# Reading a Nanobody Interface, Residue by Residue

Our target is the ribonuclease P protein component from Prevotellaceae.

Target sequence: MERTVHRLTFPKRERMVSQRQIDELFGGGHSSSLAAYPLRAVFLKKERQQGDSPVQLLISVPKKRFHHAVDRNRVKRQIREGWRSHQQVLREALPSDQQLLVALVWLSDQHLLTNEVENRVVSLIQRISEKL

Starting nanobody, numbered sequentially along the chain: EVQLVESGGGLVQPGGSLRLSCTASGMISSLNTMGWYRQAPGNQRELAATIDSDGYTFYADSVKGRFTISRDKNTVYLQMNSLKPEDTAVYYCHLVEDYGLGGGEDYWGQGTQVTVSS

Folding the sequences together gives this model.
């Protein structure tokens, strides 16, 4: 379903929720990885099946890094803001018969300013697109 | 066990330069990020600069243009130029690796004192 132009939104279809996809991404041996500390991107380009979203994202802010859910949700929101506004770069770079799985993992027990988080997300998006 | 060994701290006058180094030893994942944090008395430890294993760097606004981070395999260097009294702090080498969904494993050096004073 298309709501006009929704490239600046983060709909449920673009969220990676399948354990099979997560296992493929982290356990398959074919994934690539980049860092923009305190973010790490793990990503995999694969053949796209009918019904698949072209790009799917998992955001991980582990309890190890923030004990309280409010802190984890704050970081997730910051990451989603940067992703939502810039992920079009990935869609445009990705061949139409391919799907991209991406995980963004937070690696710090400190908060950053929103613009600092967004700069890291933008850097990762750009660098991923260059490898597509 | 991963160990980080730092060197290069000391006392310098404002406008001076220092070069810190830190070598990581032990079993280290090929995908990692090394960097430097600093902590002045009474303050939180703050990130100064990072460099990942593929060479991508990031700098805090307070040090950008004055500090340069570089690495050769598992040794990281911080070239600190145009030092100011506010750069006075204990500088800690930091390594993070094992980037799975668990959020990585941190290793810290013991710290090396940098003092900028006339």
């Amino acid at each position: 379903m298309e709501r006009t132009v929704h490239r600046l939104t983060f709909p449920k279809r673009e969220r990676m929720v399948s354990q099979r996809q997560i296992d493929e991404l982290f356990g398959g041996g074919h994934s690539s990885s980049l860092a923009a500390y305190p973010l790490r991107a793990v990503f995999l380009k694969k053949e796209r099946q009918q019904g698949d979203s072209p790009v799917q994202l998992l955001i991980s802010v582990p309890k190890k890094r923030f004990h309280h859910a409010v802190d984890r949700n704050r970081v997730k929101r910051q990451i989603r803001e940067g992703w939502r506004s810039h992920q079009q770069v990935l869609r445009e770079a990705l061949p139409s018969d391919q799907q991209l799985l991406v995980a963004l993992v937070w690696l710090s027990d400190q908060h950053l300013l929103t613009n600092e988080v967004e700069n890291r997300v933008v850097s990762l998006i750009q660098r991923i697109s260059e490898k597509l | 066990e991963v160990q980080l060994v730092e060197s290069g701290g000391g006392l310098v006058q404002p406008g001076g330069s220092l070069r810190l180094s830190c070598t990581a030893s032990g079993m280290i994942s090929s995908l990692n990020t090394m960097g430097w944090y600093r902590q002045a008395p009474g303050n939180q430890r703050e990130l100064a600069a990072t460099i990942d294993s593929d060479g991508y760097t990031f700098y805090a606004d307070s040090v950008k243009g004055r500090f340069t981070i570089s690495r050769d395999k598992n040794t990281v260097y911080l070239q600190m130029n145009s030092l100011k009294p506010e750069d006075t702090a204990v500088y800690y080498c930091h390594l993070v690796e094992d980037y799975g969904l668990g959020g990585g494993e941190d290793y810290w050096g013991q710290g090396t004192q940098v003092t900028v004073s006339s």

Every structure and binding effect here is computed rather than measured.

## CDR2 and CDR3 along the target's basic residues

We begin with p.Phe58Tyr and p.Gly104Ala, which are predicted to render the binder far less potent at binding. In the starting design, our reference, binder Phe58 rests against target Arg120, and the backbone of binder Gly104 hydrogen-bonds to target Lys64. The mutant cannot be placed reliably on the target. Perhaps the loop needs glycine's freedom, but we cannot separate that from the added hydroxyl, and we keep neither replacement.

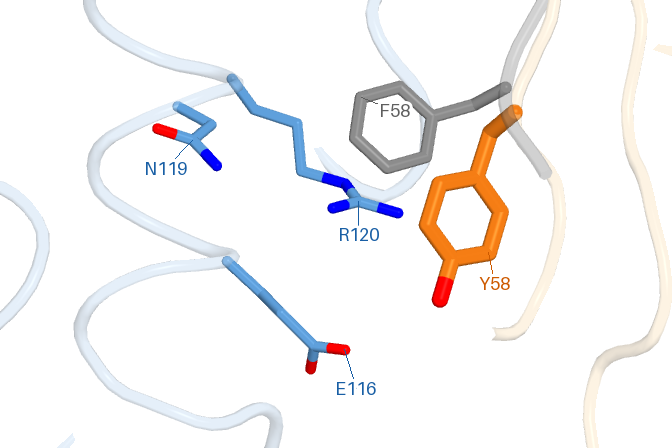
Here is p.Phe58Tyr, old side chain gray and new one orange, with target Glu116, Asn119 and Arg120 in blue. These views use one predicted model apiece and draw its polar contacts as dashes; the discussion ignores those that don't recur across predictions.

The mutant with p.Asp98Gly and p.Tyr99Lys is predicted to be a stronger binder than the reference. Binder Asp98 only grazes target Arg40, whereas Gly98 makes a backbone hydrogen bond to it. Position 99 gives up its own backbone bond and packing with that arginine, and the lysine lies against target Val42. Glycine may let CDR3 approach more comfortably, though the credit belongs to the pair. This becomes our reference.

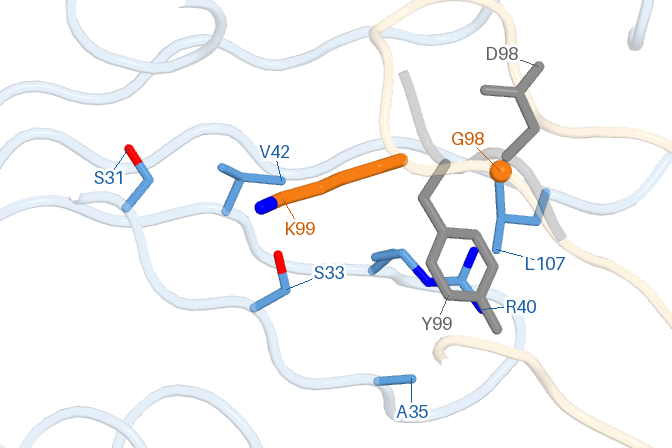
We see p.Tyr99Lys and p.Asp98Gly with target Ser33, Arg40, Val42 and Leu107.

For p.Glu97Gly with p.Asp106Lys, we'd expect weaker binding than the reference's. Binder position 97 loses a marginal contact with target Arg40. Position 106 trades its salt bridge to target Arg65 for one to target Asp109, yet still lies against the arginine, and the backbone bond of binder Gly103 moves from target Arg65 to Arg40. Adjacent positive charges may unsettle the loop, as may the extra glycine. The reference stands.

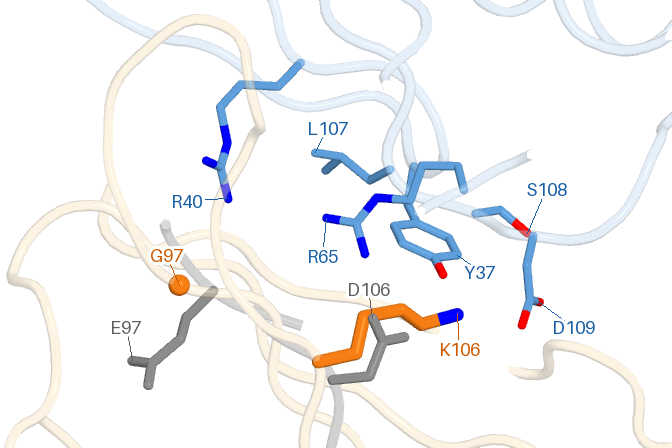
The replacements p.Asp106Lys and p.Glu97Gly appear with target Arg40, Arg65 and Asp109.

## The middle of CDR3

Take p.Lys99Arg, whose computed consequence for complex formation is essentially no difference. The binder's lysine leans on target Val42, while arginine hydrogen-bonds to target Ser33, and binder Asp106 comes near the similarly charged target Asp109. These changes may roughly balance, and we stay with lysine.

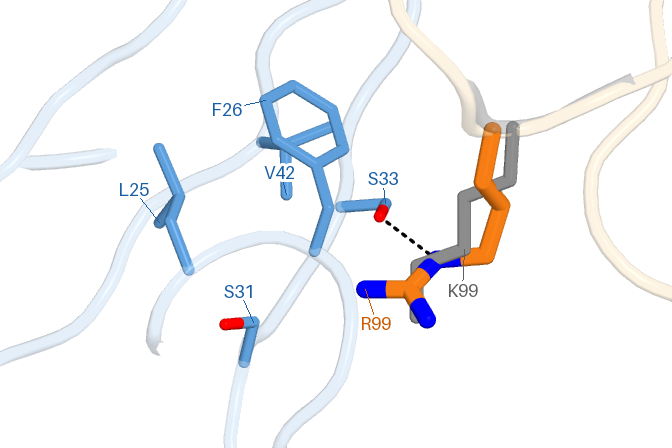
This view shows p.Lys99Arg with target Phe26, Ser33 and Val42.

From what the model says, p.Leu101Ile likely diminishes binding. Binder Leu101 nestles against target Phe26, Leu58 and Ser60, with a backbone hydrogen bond to the serine. Isoleucine keeps all but the packing against Ser60. Further along, binder Gly103 loses its bond to target Arg65, and binder Glu105 its salt bridge to target Lys64. Branching next to the backbone plausibly shifts the loop, so leucine stays.

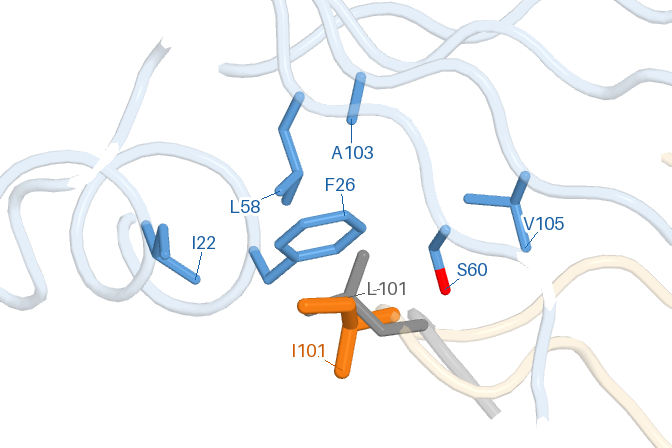
Here p.Leu101Ile sits among target Ile22, Phe26, Leu58 and Ser60.

## Around the target's Ala35 strand and Arg120 helix

Together, p.Phe58Val and p.Glu97Leu are predicted to render the binder more potent at binding. In CDR2, valine meets target Arg120 as phenylalanine does, and in CDR3, position 97 only brushes target Arg40 either way. Binder Tyr56 actually loses its hydrogen bond to target Ser123, and binder Val96 its contact with target Tyr37. The contacts don't explain this gain, but both replacements enter the reference.

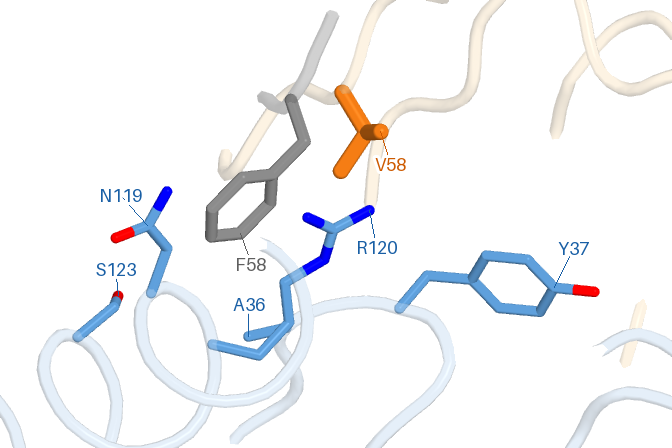
We see p.Phe58Val with target Ala36, Tyr37, Arg120 and Ser123.

In CDR1, the p.Leu31Phe mutant is much the same as the reference in modelled binding. The binder's leucine touches target Ser33 and Arg40, and the ring also reaches target Leu34 and Ala35. Notice that covering more of the strand brings no evident advantage here. We keep leucine.

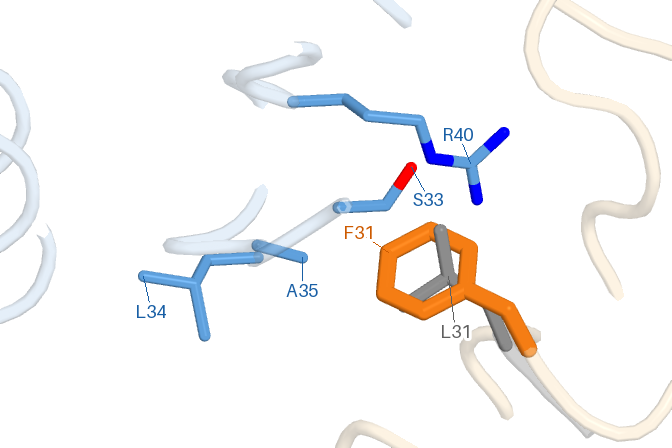
The replacement p.Leu31Phe appears beside target Ser33, Leu34, Ala35 and Arg40.

For p.Asp52Ser with p.Lys99Tyr, we'd expect binding on par with the reference's. In CDR2, Asp52 contacts target Ala35 and hydrogen-bonds to the backbone of target Tyr37; serine merely skims that alanine. Binder Lys99 has no persistent partner in this reference, and tyrosine hardly reaches target Arg40. Meanwhile, binder Tyr56 and Val96 pick up target Ala35 and Tyr37, respectively. A level result can hide opposing effects, and we leave this pair behind.

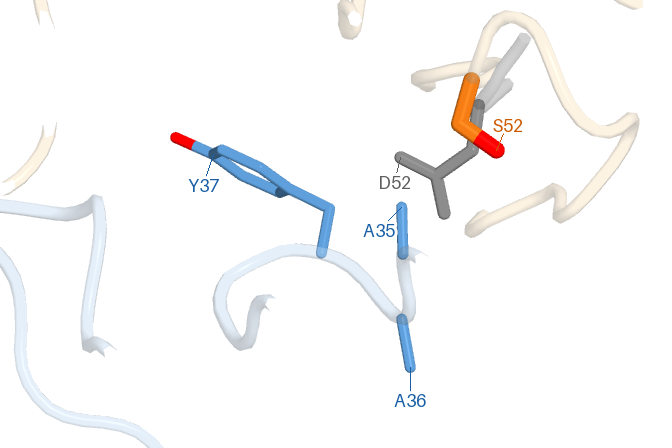
This view shows p.Asp52Ser with target Ala35, Ala36 and Tyr37.

Now consider p.Tyr56Arg with p.Gly103Ser: the predicted consequence for complex formation is a large loss. In the reference, binder Tyr56 lies against target Ala36, Ser123 and Arg127, and the backbone of binder Gly103 bonds to target Arg65. The mutant yields no trustworthy arrangement. Repulsion from target Arg127 and a more restricted CDR3 are both possible causes, and neither replacement goes forward.

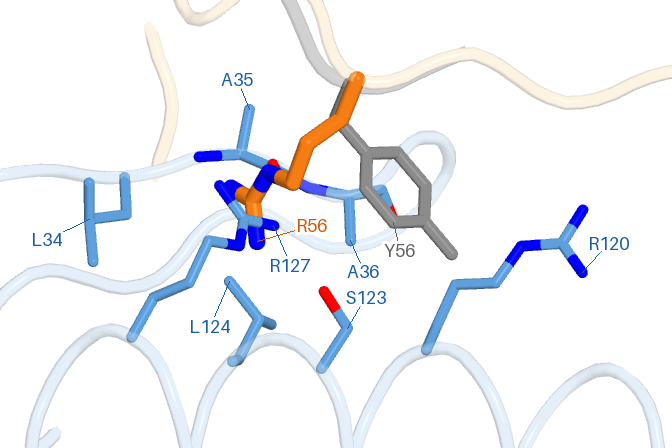
Here p.Tyr56Arg is laid onto the reference's pose, with target Ala36, Ser123 and Arg127.

From what the model says, p.Asp52Ser alone likely enhances binding. Serine again gives up the bond to target Tyr37 and scarcely meets target Ala35. But binder Leu31 now reaches target Leu34 and Ala35, while binder Tyr56 leaves target Ser123 and Arg127 for Ala35. A smaller, neutral residue may let its neighbours settle onto the strand. This is our new reference, and it suggests that Tyr99 offset serine's benefit in the earlier pair.

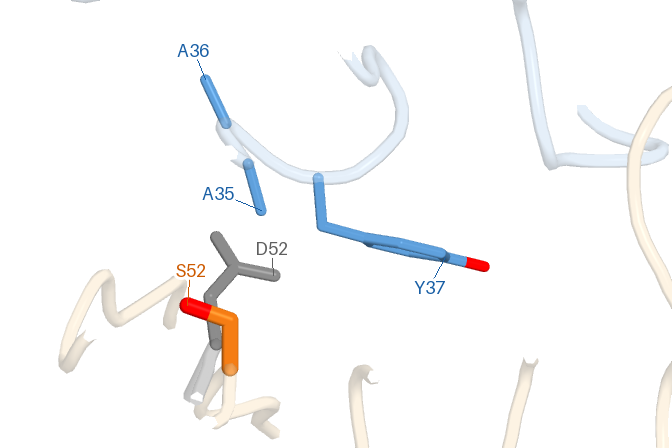
Target Ala35, Ala36 and Tyr37 are drawn around p.Asp52Ser.

## The Phe26 patch and the charged contacts

The replacements p.Thr33Ser and p.Leu101Phe leave the binder's predicted potency about where it is. Binder position 33, in CDR1, stays against target Tyr37. Binder Phe101 retains target Phe26 and the backbone bond to target Ser60, but loses packing with target Leu58 and Ser60. Aromatic contact may compensate, or the serine may. So lost packing at target Ser60 need not explain the isoleucine result. Our reference is unchanged.

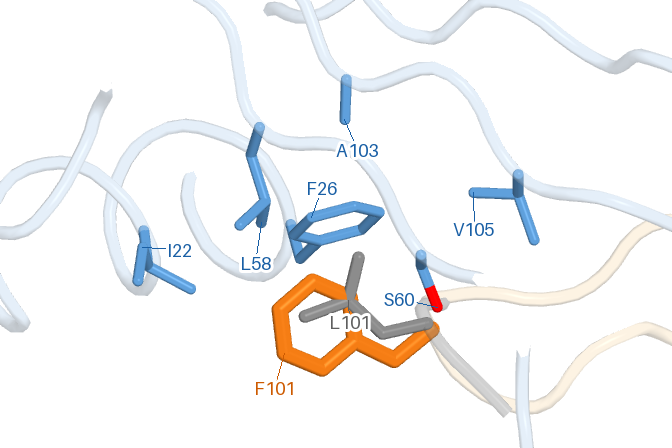
We see p.Leu101Phe among target Ile22, Phe26, Leu58 and Ser60.

The mutant carrying p.Asp54Met and p.Leu101Val is predicted to be a far weaker binder than the reference. In CDR2, Asp54 forms a salt bridge with target Arg127 and a hydrogen bond to the backbone of target Ala35, roles that methionine is poorly equipped for. Valine offers less reach toward target Phe26 and Leu58 and branches like isoleucine. With no dependable complex to inspect, either could be responsible, and we drop both.

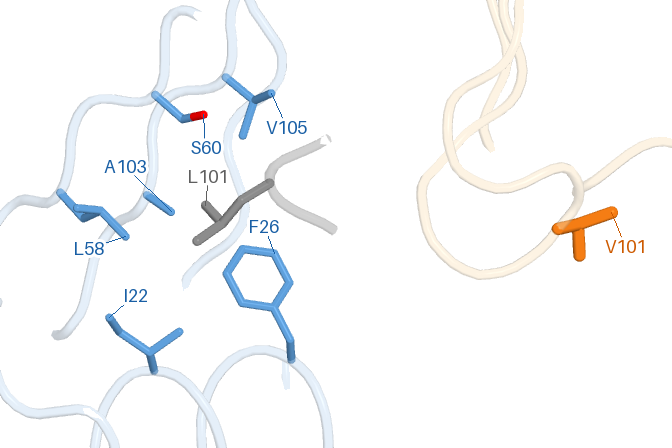
Here p.Leu101Val is superimposed on the reference's pose, with target Phe26, Leu58 and Ser60.

For p.Ser52Asp with p.Asp106Ala, we'd expect much weaker binding than the reference's. Binder Asp52 touches target Ala35, bonds to its backbone and pairs with target Arg127. Binder Thr33, Tyr56 and Gly102 also gain contacts, with target Arg40, Arg127 and Lys64 respectively. Yet Ala106 loses the salt bridge to target Arg65, binder Leu31 leaves target Leu34 and Ala35, and binder Asp54 loses its bond to that alanine. Undoing a favourable replacement while removing a charge pair probably outweighs the additions. The reference holds.

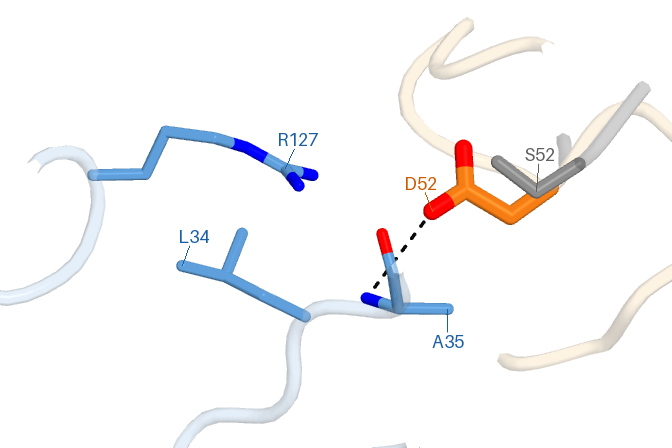
This view shows p.Ser52Asp with target Leu34, Ala35 and Arg127.

With p.Gly102Asn, the computed effect on complex formation is negligible. Either residue at this CDR3 position makes only glancing contact with target Pro62 and Lys64. There seems to be room for asparagine but little for it to do, so glycine remains.

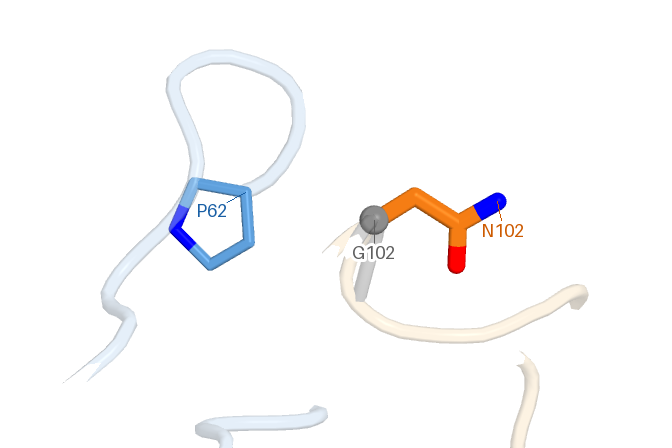
The replacement p.Gly102Asn appears beside target Pro62.

From what the model says, p.Ser52Ala with p.Asp54Leu likely diminishes binding greatly. Binder Ser52 hardly touches target Ala35, whereas Asp54 bonds to that residue's backbone and pairs with target Arg127. A leucine side chain can do neither, and the mutant's placement is unreliable. Losing the aspartate is the natural suspect, although no mutant isolates it. We retain the reference.

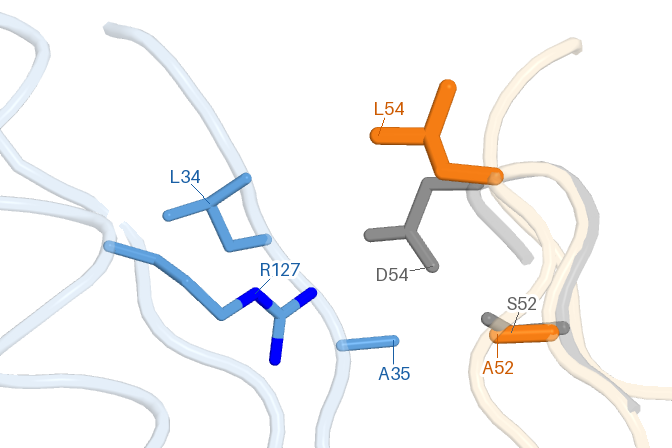
Here p.Asp54Leu and p.Ser52Ala are overlaid on the reference's pose, with target Leu34, Ala35 and Arg127.

## The whole interface

Our best design carries p.Asp52Ser, p.Phe58Val, p.Glu97Leu, p.Asp98Gly and p.Tyr99Lys, and is predicted to bind far better than the start.

Final sequence: EVQLVESGGGLVQPGGSLRLSCTASGMISSLNTMGWYRQAPGNQRELAATISSDGYTVYADSVKGRFTISRDKNTVYLQMNSLKPEDTAVYYCHLVLGKGLGGGEDYWGQGTQVTVSS

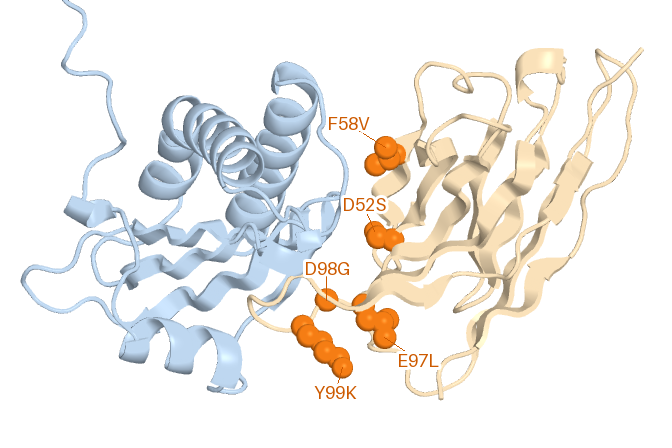
The final complex shows the target in pale blue, the binder in pale orange, and side chains that differ from the start as orange spheres.

So what does this target want? In CDR3, the predictions favor leucine at 101 against target Phe26, Leu58 and Ser60, with phenylalanine tolerated alongside p.Thr33Ser. Binder glycines 98, 103 and 104 offer backbone bonds to target Arg40, Arg65 and Lys64, and binder Asp106 pairs with target Arg65. In CDR2, they favor small, neutral serine at 52, aspartate at 54 facing target Arg127, and tyrosine at 56 on target Ala35 and Ala36. Binder Val58, favored together with Leu97, meets target Arg120.

Elsewhere, binder Leu31 supplies a hydrophobic cover for the target's strand, binder Thr33, Tyr37, Thr50 and Val96 surround the target's own Tyr37, and framework Arg45 bonds to target Gln110.

The predictions argue against branching next to the backbone at binder position 101. On the less certain evidence of paired replacements, they also discourage removing the acids at 54 and 106, putting arginine at 56 or tyrosine at 58, and adding side chains at 103 or 104.